Q: The target is a bacterial DUF488 domain-containing protein, and the binder is a nanobody.

Target sequence: MLYTASFYHPDHWVGTAYRISRAHPRGQRTNWETQPFLYPSRQLLTEYRDGDVDFAGLTERYREELRTNYNWEADFQDWLNSLKPDEDYTLLCFEPEGEPCHRRVAAAWLLETLPELKLGQMR

Starting design: EVQLVESGGGLVQPGGSLRLSCAASGRTDSIEYMAWYRQAPGKGRELVAGINRGGYAGYADSVKGRFTISRDNAKNTLYLQMNSLRPEDTAVYYCAAYALTPDDDNPDDWEVDKYWGQGTLVTVSS

Co-folded model of the target and the binder:
Amino acid sequence: MLYTASFYHPDHWVGTAYRISRAHPRGQRTNWETQPFLYPSRQLLTEYRDGDVDFAGLTERYREELRTNYNWEADFQDWLNSLKPDEDYTLLCFEPEGEPCHRRVAAAWLLETLPELKLGQMR
Amino acid sequence: EVQLVESGGGLVQPGGSLRLSCAASGRTDSIEYMAWYRQAPGKGRELVAGINRGGYAGYADSVKGRFTISRDNAKNTLYLQMNSLRPEDTAVYYCAAYALTPDDDNPDDWEVDKYWGQGTLVTVSS
Repeated sequence: MLYTASFYHPDHWVGTAYRISRAHPRGQRTNWETQPFLYPSRQLLTEYRDGDVDFAGLTERYREELRTNYNWEADFQDWLNSLKPDEDYTLLCFEPEGEPCHRRVAAAWLLETLPELKLGQMR
Repeated sequence: EVQLVESGGGLVQPGGSLRLSCAASGRTDSIEYMAWYRQAPGKGRELVAGINRGGYAGYADSVKGRFTISRDNAKNTLYLQMNSLRPEDTAVYYCAAYALTPDDDNPDDWEVDKYWGQGTLVTVSS
């Protein structure tokens, strides 16, 4: 099943945890993996953080970035094919639970792209 | 290093309003995201509202339409306007800040530090 959580709440992580943000806790090496193909581009993040694009605009452009990675990056395709519907995965970034965050967009995109994968809980 | 100081808590009747403030000092240019949390007696600390540097805000379902978060980046101050207060809003309210700094060893990454204030008590009672 697919979950989202903050990396500040490890008690909410289920199964294999993937950090999908360029931001990470200071000095912490942890039990997560990274998936850079799920990182938003630096340009998109800067525009969002500066208020140049709202969350709806972030969603649209981030989904286009994911589609580009899916179409052109063999390593991303290989990772997607390695995901098993009977295993659990958690997508992590720093935003508090309940806040708008690209991890929710990534989770929705993964569920659309891998229809055998089921939603657990978005935190 | 960032320091956060909350103010504006107090006693108010149901249906009343309060405005909370959180003054940030220190290395405030690195603050990307600020939030209000609250903790009622015997409960865990829960997110109330958050706002990024660009002014995009999110709210817990229990406070949507009643509370408004805002920040003044020039004054390094976070606000929470609380309207239509209910007894269940009674809690200690905490300011939090998330500071992002470039990773010196990997310039494509950012390091995150999280800071808390000491809290301000809000009591909603007849």

How does this design sit on the target?

A: Its CDR3 loop pairs backbone to backbone with target R22, H24 and R26, while binder E111 and D113 form salt bridges with that R26. CDR2 meets the target helix carrying Y48 and R49, and binder Y33 and L47 rest against target P96 and E99. Numbering is sequential along each chain, with no antibody scheme. All structures and binding effects here are computed estimates that experiments would have to confirm.

Q: Binder N52, in CDR2, only grazes target Y48. With N to W at position 52, would the complex be more or less stable?

A: About equally stable, by prediction. The indole lies against target Y48, R49 and F94, and binder D103 gains a salt bridge with target R29. Binder E32 loses its bridge to target R49, which may offset those gains. The starting design remains the template, meaning the best design so far.

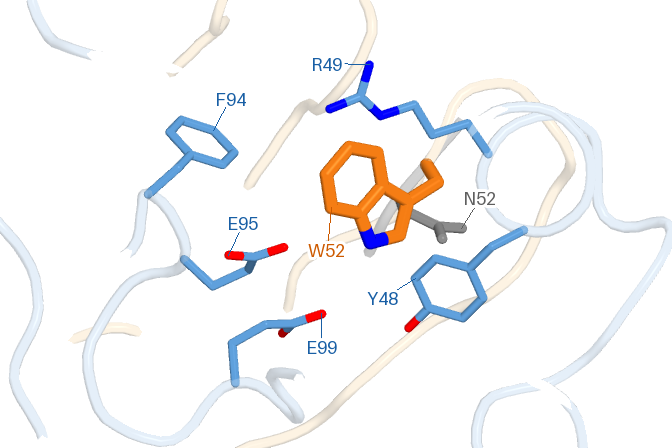
N to W at position 52, with the old side chain gray, the new one orange, and target Y48, R49 and F94 blue. Only one of the repeated predictions is pictured each time, with dashes for its possible hydrogen bonds; the text goes by what most predictions agree on, which may be fewer bonds.

Q: In CDR3, D103 hydrogen-bonds to target H24. What would you anticipate from D to N at position 103?

A: Essentially no change in predicted binding, so the template stays. The asparagine has no well-defined placement, which suggests the original hydrogen bond matters little.

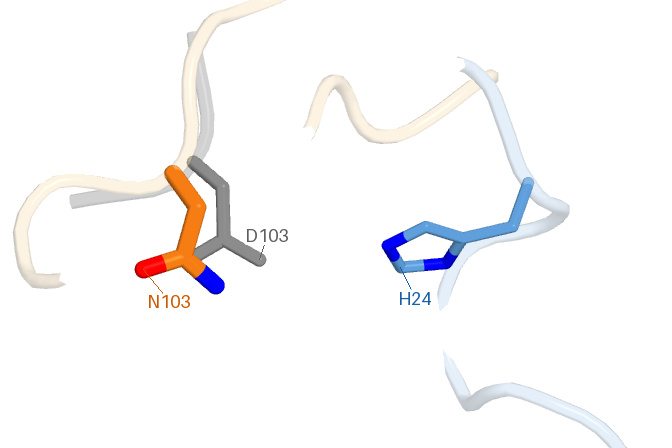
D to N at position 103, beside target H24.

Q: Y56, in CDR2, leans on target Y48 and D54. Would a mutant with Y to L at position 56 be predicted to bind less well than the template?

A: No, comparable binding is expected, and Y56 stays. Where the leucine sits is uncertain, and the tyrosine seems to contribute little in this setting.

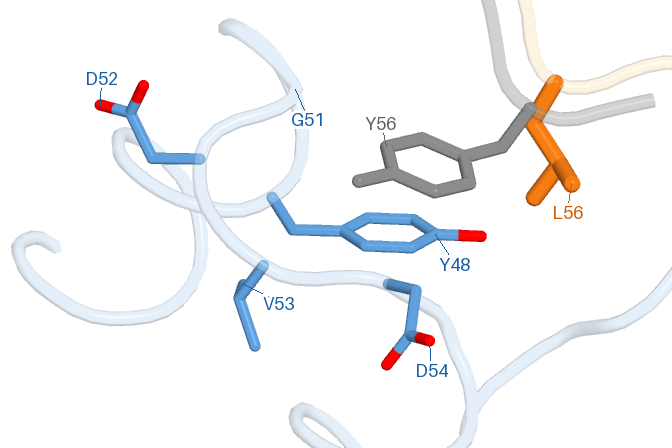
Y to L at position 56, with target Y48, V53 and D54.

Q: K114, in CDR3, contacts target Y8. Can I order K to L at position 114 without worrying about losing predicted binding?

A: Yes, binding is predicted to improve. Leucine touches the same Y8, and an uncharged, hydrophobic side chain probably suits that ring better. This mutant becomes the template.

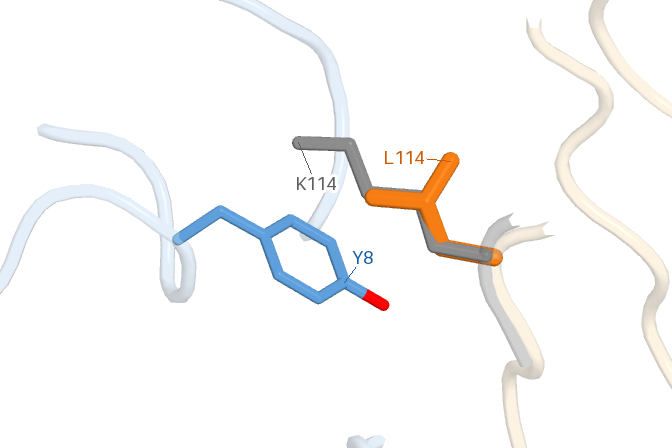
K to L at position 114, beside target Y8.

Q: W110, in CDR3, lies against target R22, A23 and R42, with backbone hydrogen bonds to R22 and H24. Is W to Y at position 110 beneficial, detrimental or neutral?

A: Neutral, as modelled. Tyrosine packs only against target A23 but keeps the backbone bonds, which may matter more than ring size. W110 stays.

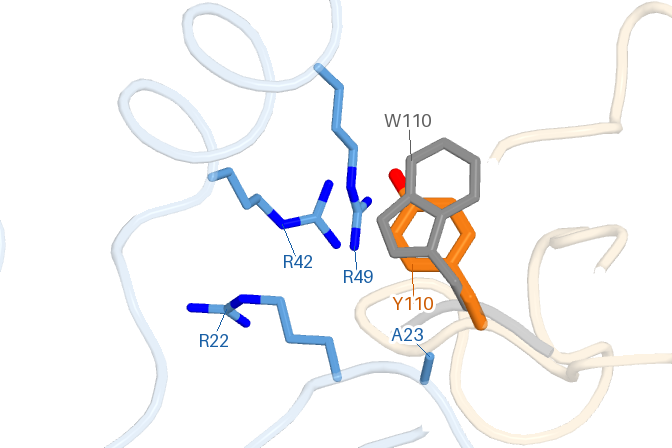
W to Y at position 110, with target R22, A23 and R42.

Q: D113, also in CDR3, forms a salt bridge with target R26. Would D to Y at position 113 make the complex more or less stable?

A: Less stable, the prediction says, so D113 stays. The tyrosine has no clear resting place, and removing the negative charge beside the arginine is the likely cost.

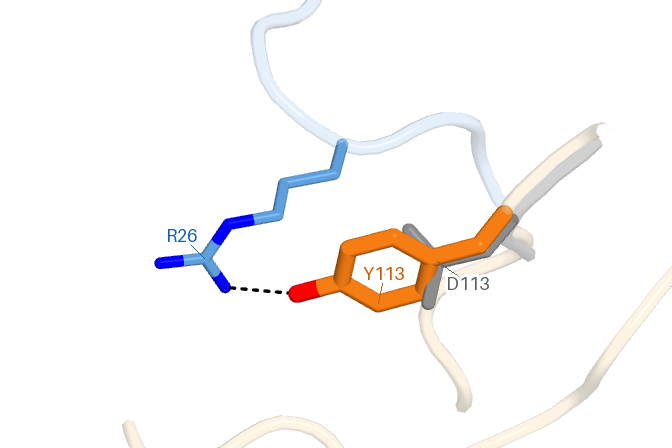
D to Y at position 113, beside target R26.

Q: In this template, binder Y56 rests on target D54. What would you expect from Y to H at position 56?

A: Much the same computed binding. Histidine touches target Y48 and D54 and hydrogen-bonds to the backbone of V53, but the added contacts bring no evident benefit. The template is unchanged.

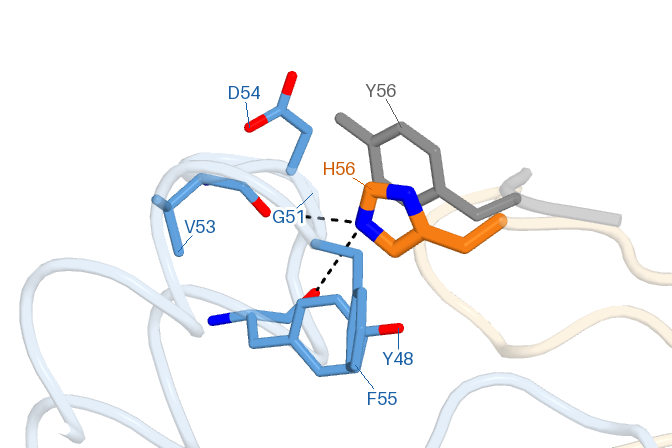
Y to H at position 56, with target Y48, V53 and D54.

Q: In CDR3, L100 touches target A23 and F94, while D113 pairs with target R26. Would L to T at position 100 plus D to N at position 113 be expected to weaken binding?

A: Yes, weaker binding is predicted, and neither is kept. Neither new side chain can be placed reliably. Lost hydrophobic contact, lost charge or both could be responsible.

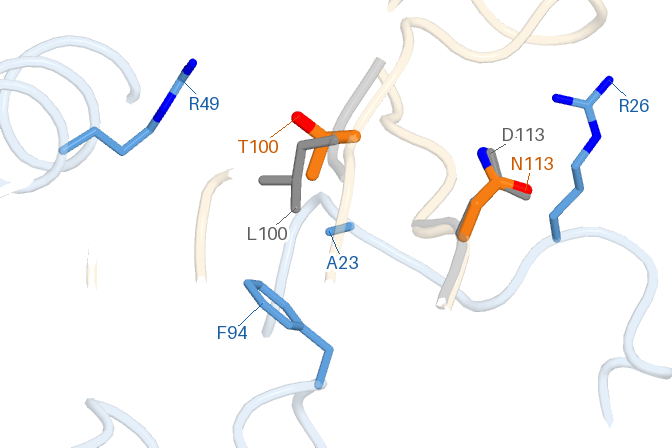
L to T at position 100 and D to N at position 113, with target A23, R26 and F94.

Q: Given that salt bridge to target R26, can I safely order D to E at position 113?

A: Yes, binding is expected to hold steady. Glutamate only brushes R26. Elsewhere, binder D109 gains a salt bridge with target R22, while binder Y56 and L100 lose contact with target D54 and A23, respectively. Negative charge here may matter more than exact geometry, or the new bridge may compensate. The template keeps D113.

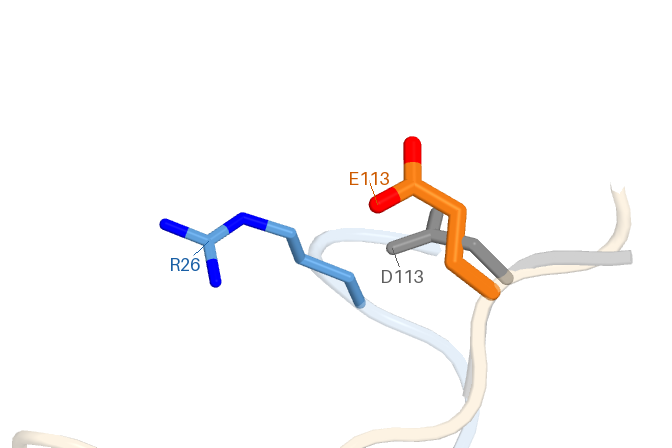
D to E at position 113, beside target R26.

Q: R53, in CDR2, lies against target R49, and binder D103 hydrogen-bonds to target H24. Choose a label for R to I at position 53 with D to N at position 103: beneficial, detrimental or neutral.

A: Detrimental, by prediction, so both are dropped. The placement of both new side chains is uncertain. The substitution at 103 is neutral alone in the starting design, so suspicion falls on losing R53, though the backgrounds differ.

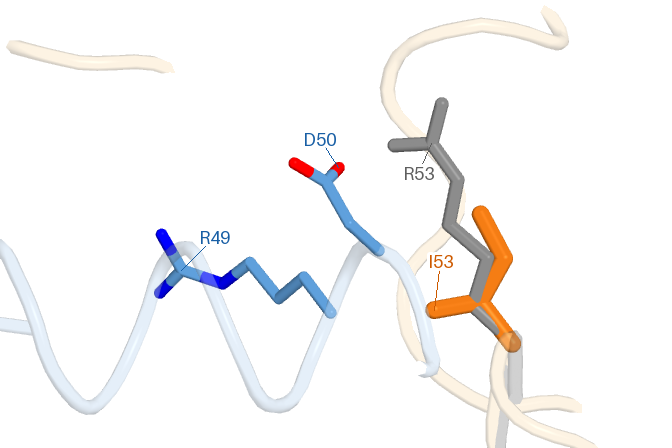
R to I at position 53, with target R49 and D50.

Q: In the template carrying L114, binder N52 hydrogen-bonds to target Y48. Would N to W at position 52 make this complex more or less stable?

A: More stable, as modelled, and W52 joins the template. The indole covers target Y48, R49 and F94 and hydrogen-bonds to E99. Binder L47 and Y56 gain contacts with target G98 and Y48, while binder E32 and L100 lose theirs with target R49 and A23. The bond to E99, absent from the earlier W52 mutant, may explain why the same substitution helps here.

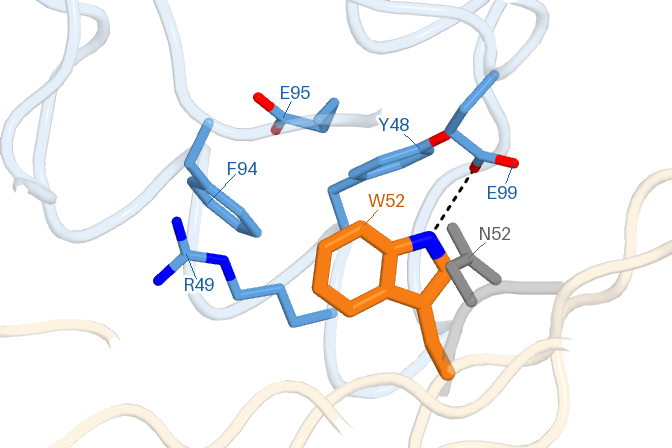
N to W at position 52, with target Y48, R49, F94 and E99.

Q: Binder Y56 now touches target Y48 and D54 and hydrogen-bonds to the backbone of F55. E111, in CDR3, contacts target H24 and bridges to R26. What would you anticipate from Y to S at position 56 with E to W at position 111?

A: An improvement in predicted binding, and both carry forward. Serine makes no lasting contact, while tryptophan spreads over target H24, P25 and R26. Binder V112 loses its backbone bond to target R26. The broad ring may more than repay the lost salt bridge, but neither substitution can be credited separately.

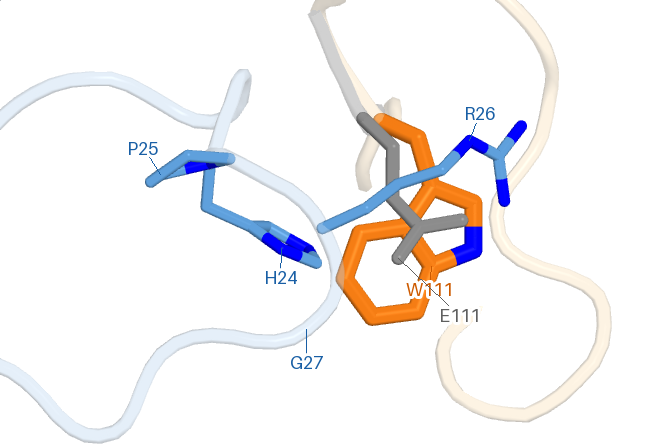
E to W at position 111, with target H24, P25 and R26.

Q: With binder S56 making no lasting contact, can I order S to F at position 56 without risking predicted binding?

A: Yes, binding is expected to improve. The phenyl ring settles against target Y48, G51, V53 and D54, probably covering surface that serine cannot reach. Binder L100 regains target A23, while binder L47 loses target E99. F56 enters the template.

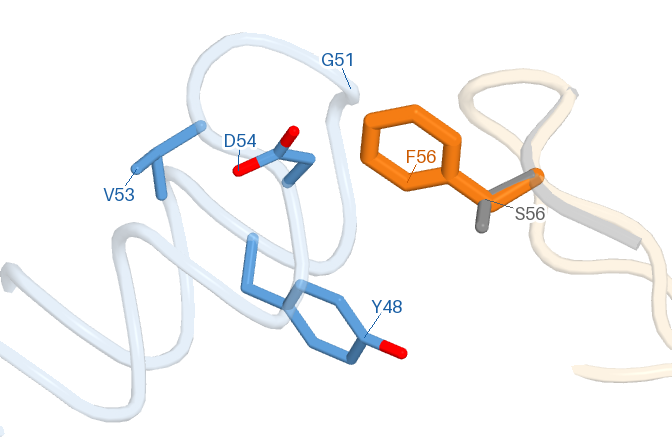
S to F at position 56, with target Y48, G51, V53 and D54.

Q: Binder W52 touches target Y48, R49, F94 and E95 and bonds to E99, while binder W111 covers target H24, P25 and R26. Would a mutant with W to Y at position 52 and W to N at position 111 be expected to bind less well?

A: Yes, far weaker binding is predicted. Tyrosine keeps target Y48 and R49 and hydrogen-bonds to E95, but loses F94 and E99. Asparagine retains only target R26, and other CDR3 contacts rearrange. Reduced packing at either site or both probably explains the drop. Both tryptophans stay.

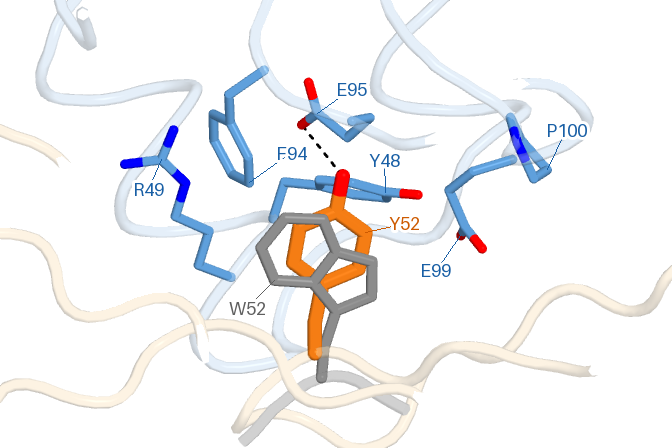
W to Y at position 52, with target Y48, R49, F94, E95 and E99.

Q: Binder F56 sits against target Y48, G51, V53 and D54. Is F to Y at position 56 beneficial, detrimental or neutral?

A: Strongly detrimental, as computed, so F56 stays. Tyrosine keeps only target Y48. Among other shifts, binder L100 loses target R49, and binder D109 trades its bridge with target R22 for one with R19. The hydroxyl may keep the ring from seating as phenylalanine does, which would fit tyrosine being easily replaced earlier.

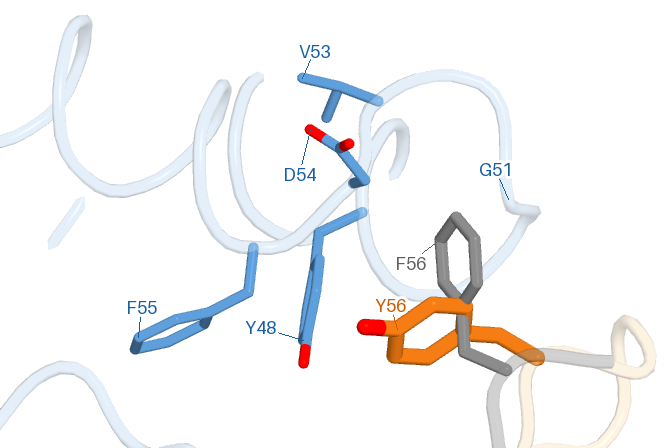
F to Y at position 56, with target Y48, G51, V53 and D54.

Q: Which design is best overall?

A: The one carrying W52, F56, W111 and L114. It is predicted to bind far better than the start, with a confidently modelled interface.

Final sequence: EVQLVESGGGLVQPGGSLRLSCAASGRTDSIEYMAWYRQAPGKGRELVAGIWRGGFAGYADSVKGRFTISRDNAKNTLYLQMNSLRPEDTAVYYCAAYALTPDDDNPDDWWVDLYWGQGTLVTVSS

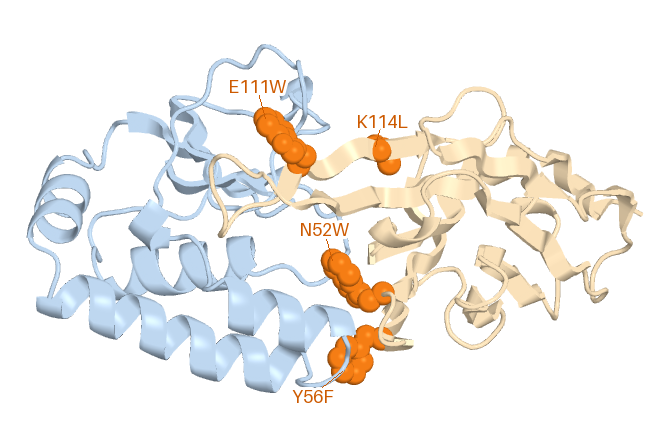
The final complex, with the target pale blue, the binder pale orange and side chains that differ from the start as orange spheres.

Q: What does this target want from a binder?

A: The predictions favor aromatic side chains in CDR2: tryptophan at 52 against target Y48, R49 and F94, and phenylalanine at 56 against target Y48 and the following loop. In CDR3, they favor an acid at 113 near target R26 and leucine at 114 on target Y8, with binder 110 and 112 keeping their backbone pairing around target H24. Tryptophan at 111, leucine at 100 and arginine at 53 also look worth keeping, though that evidence comes from paired substitutions. The predictions argue against removing the charge at 113, shrinking W52 and W111 together, or adding a hydroxyl to F56.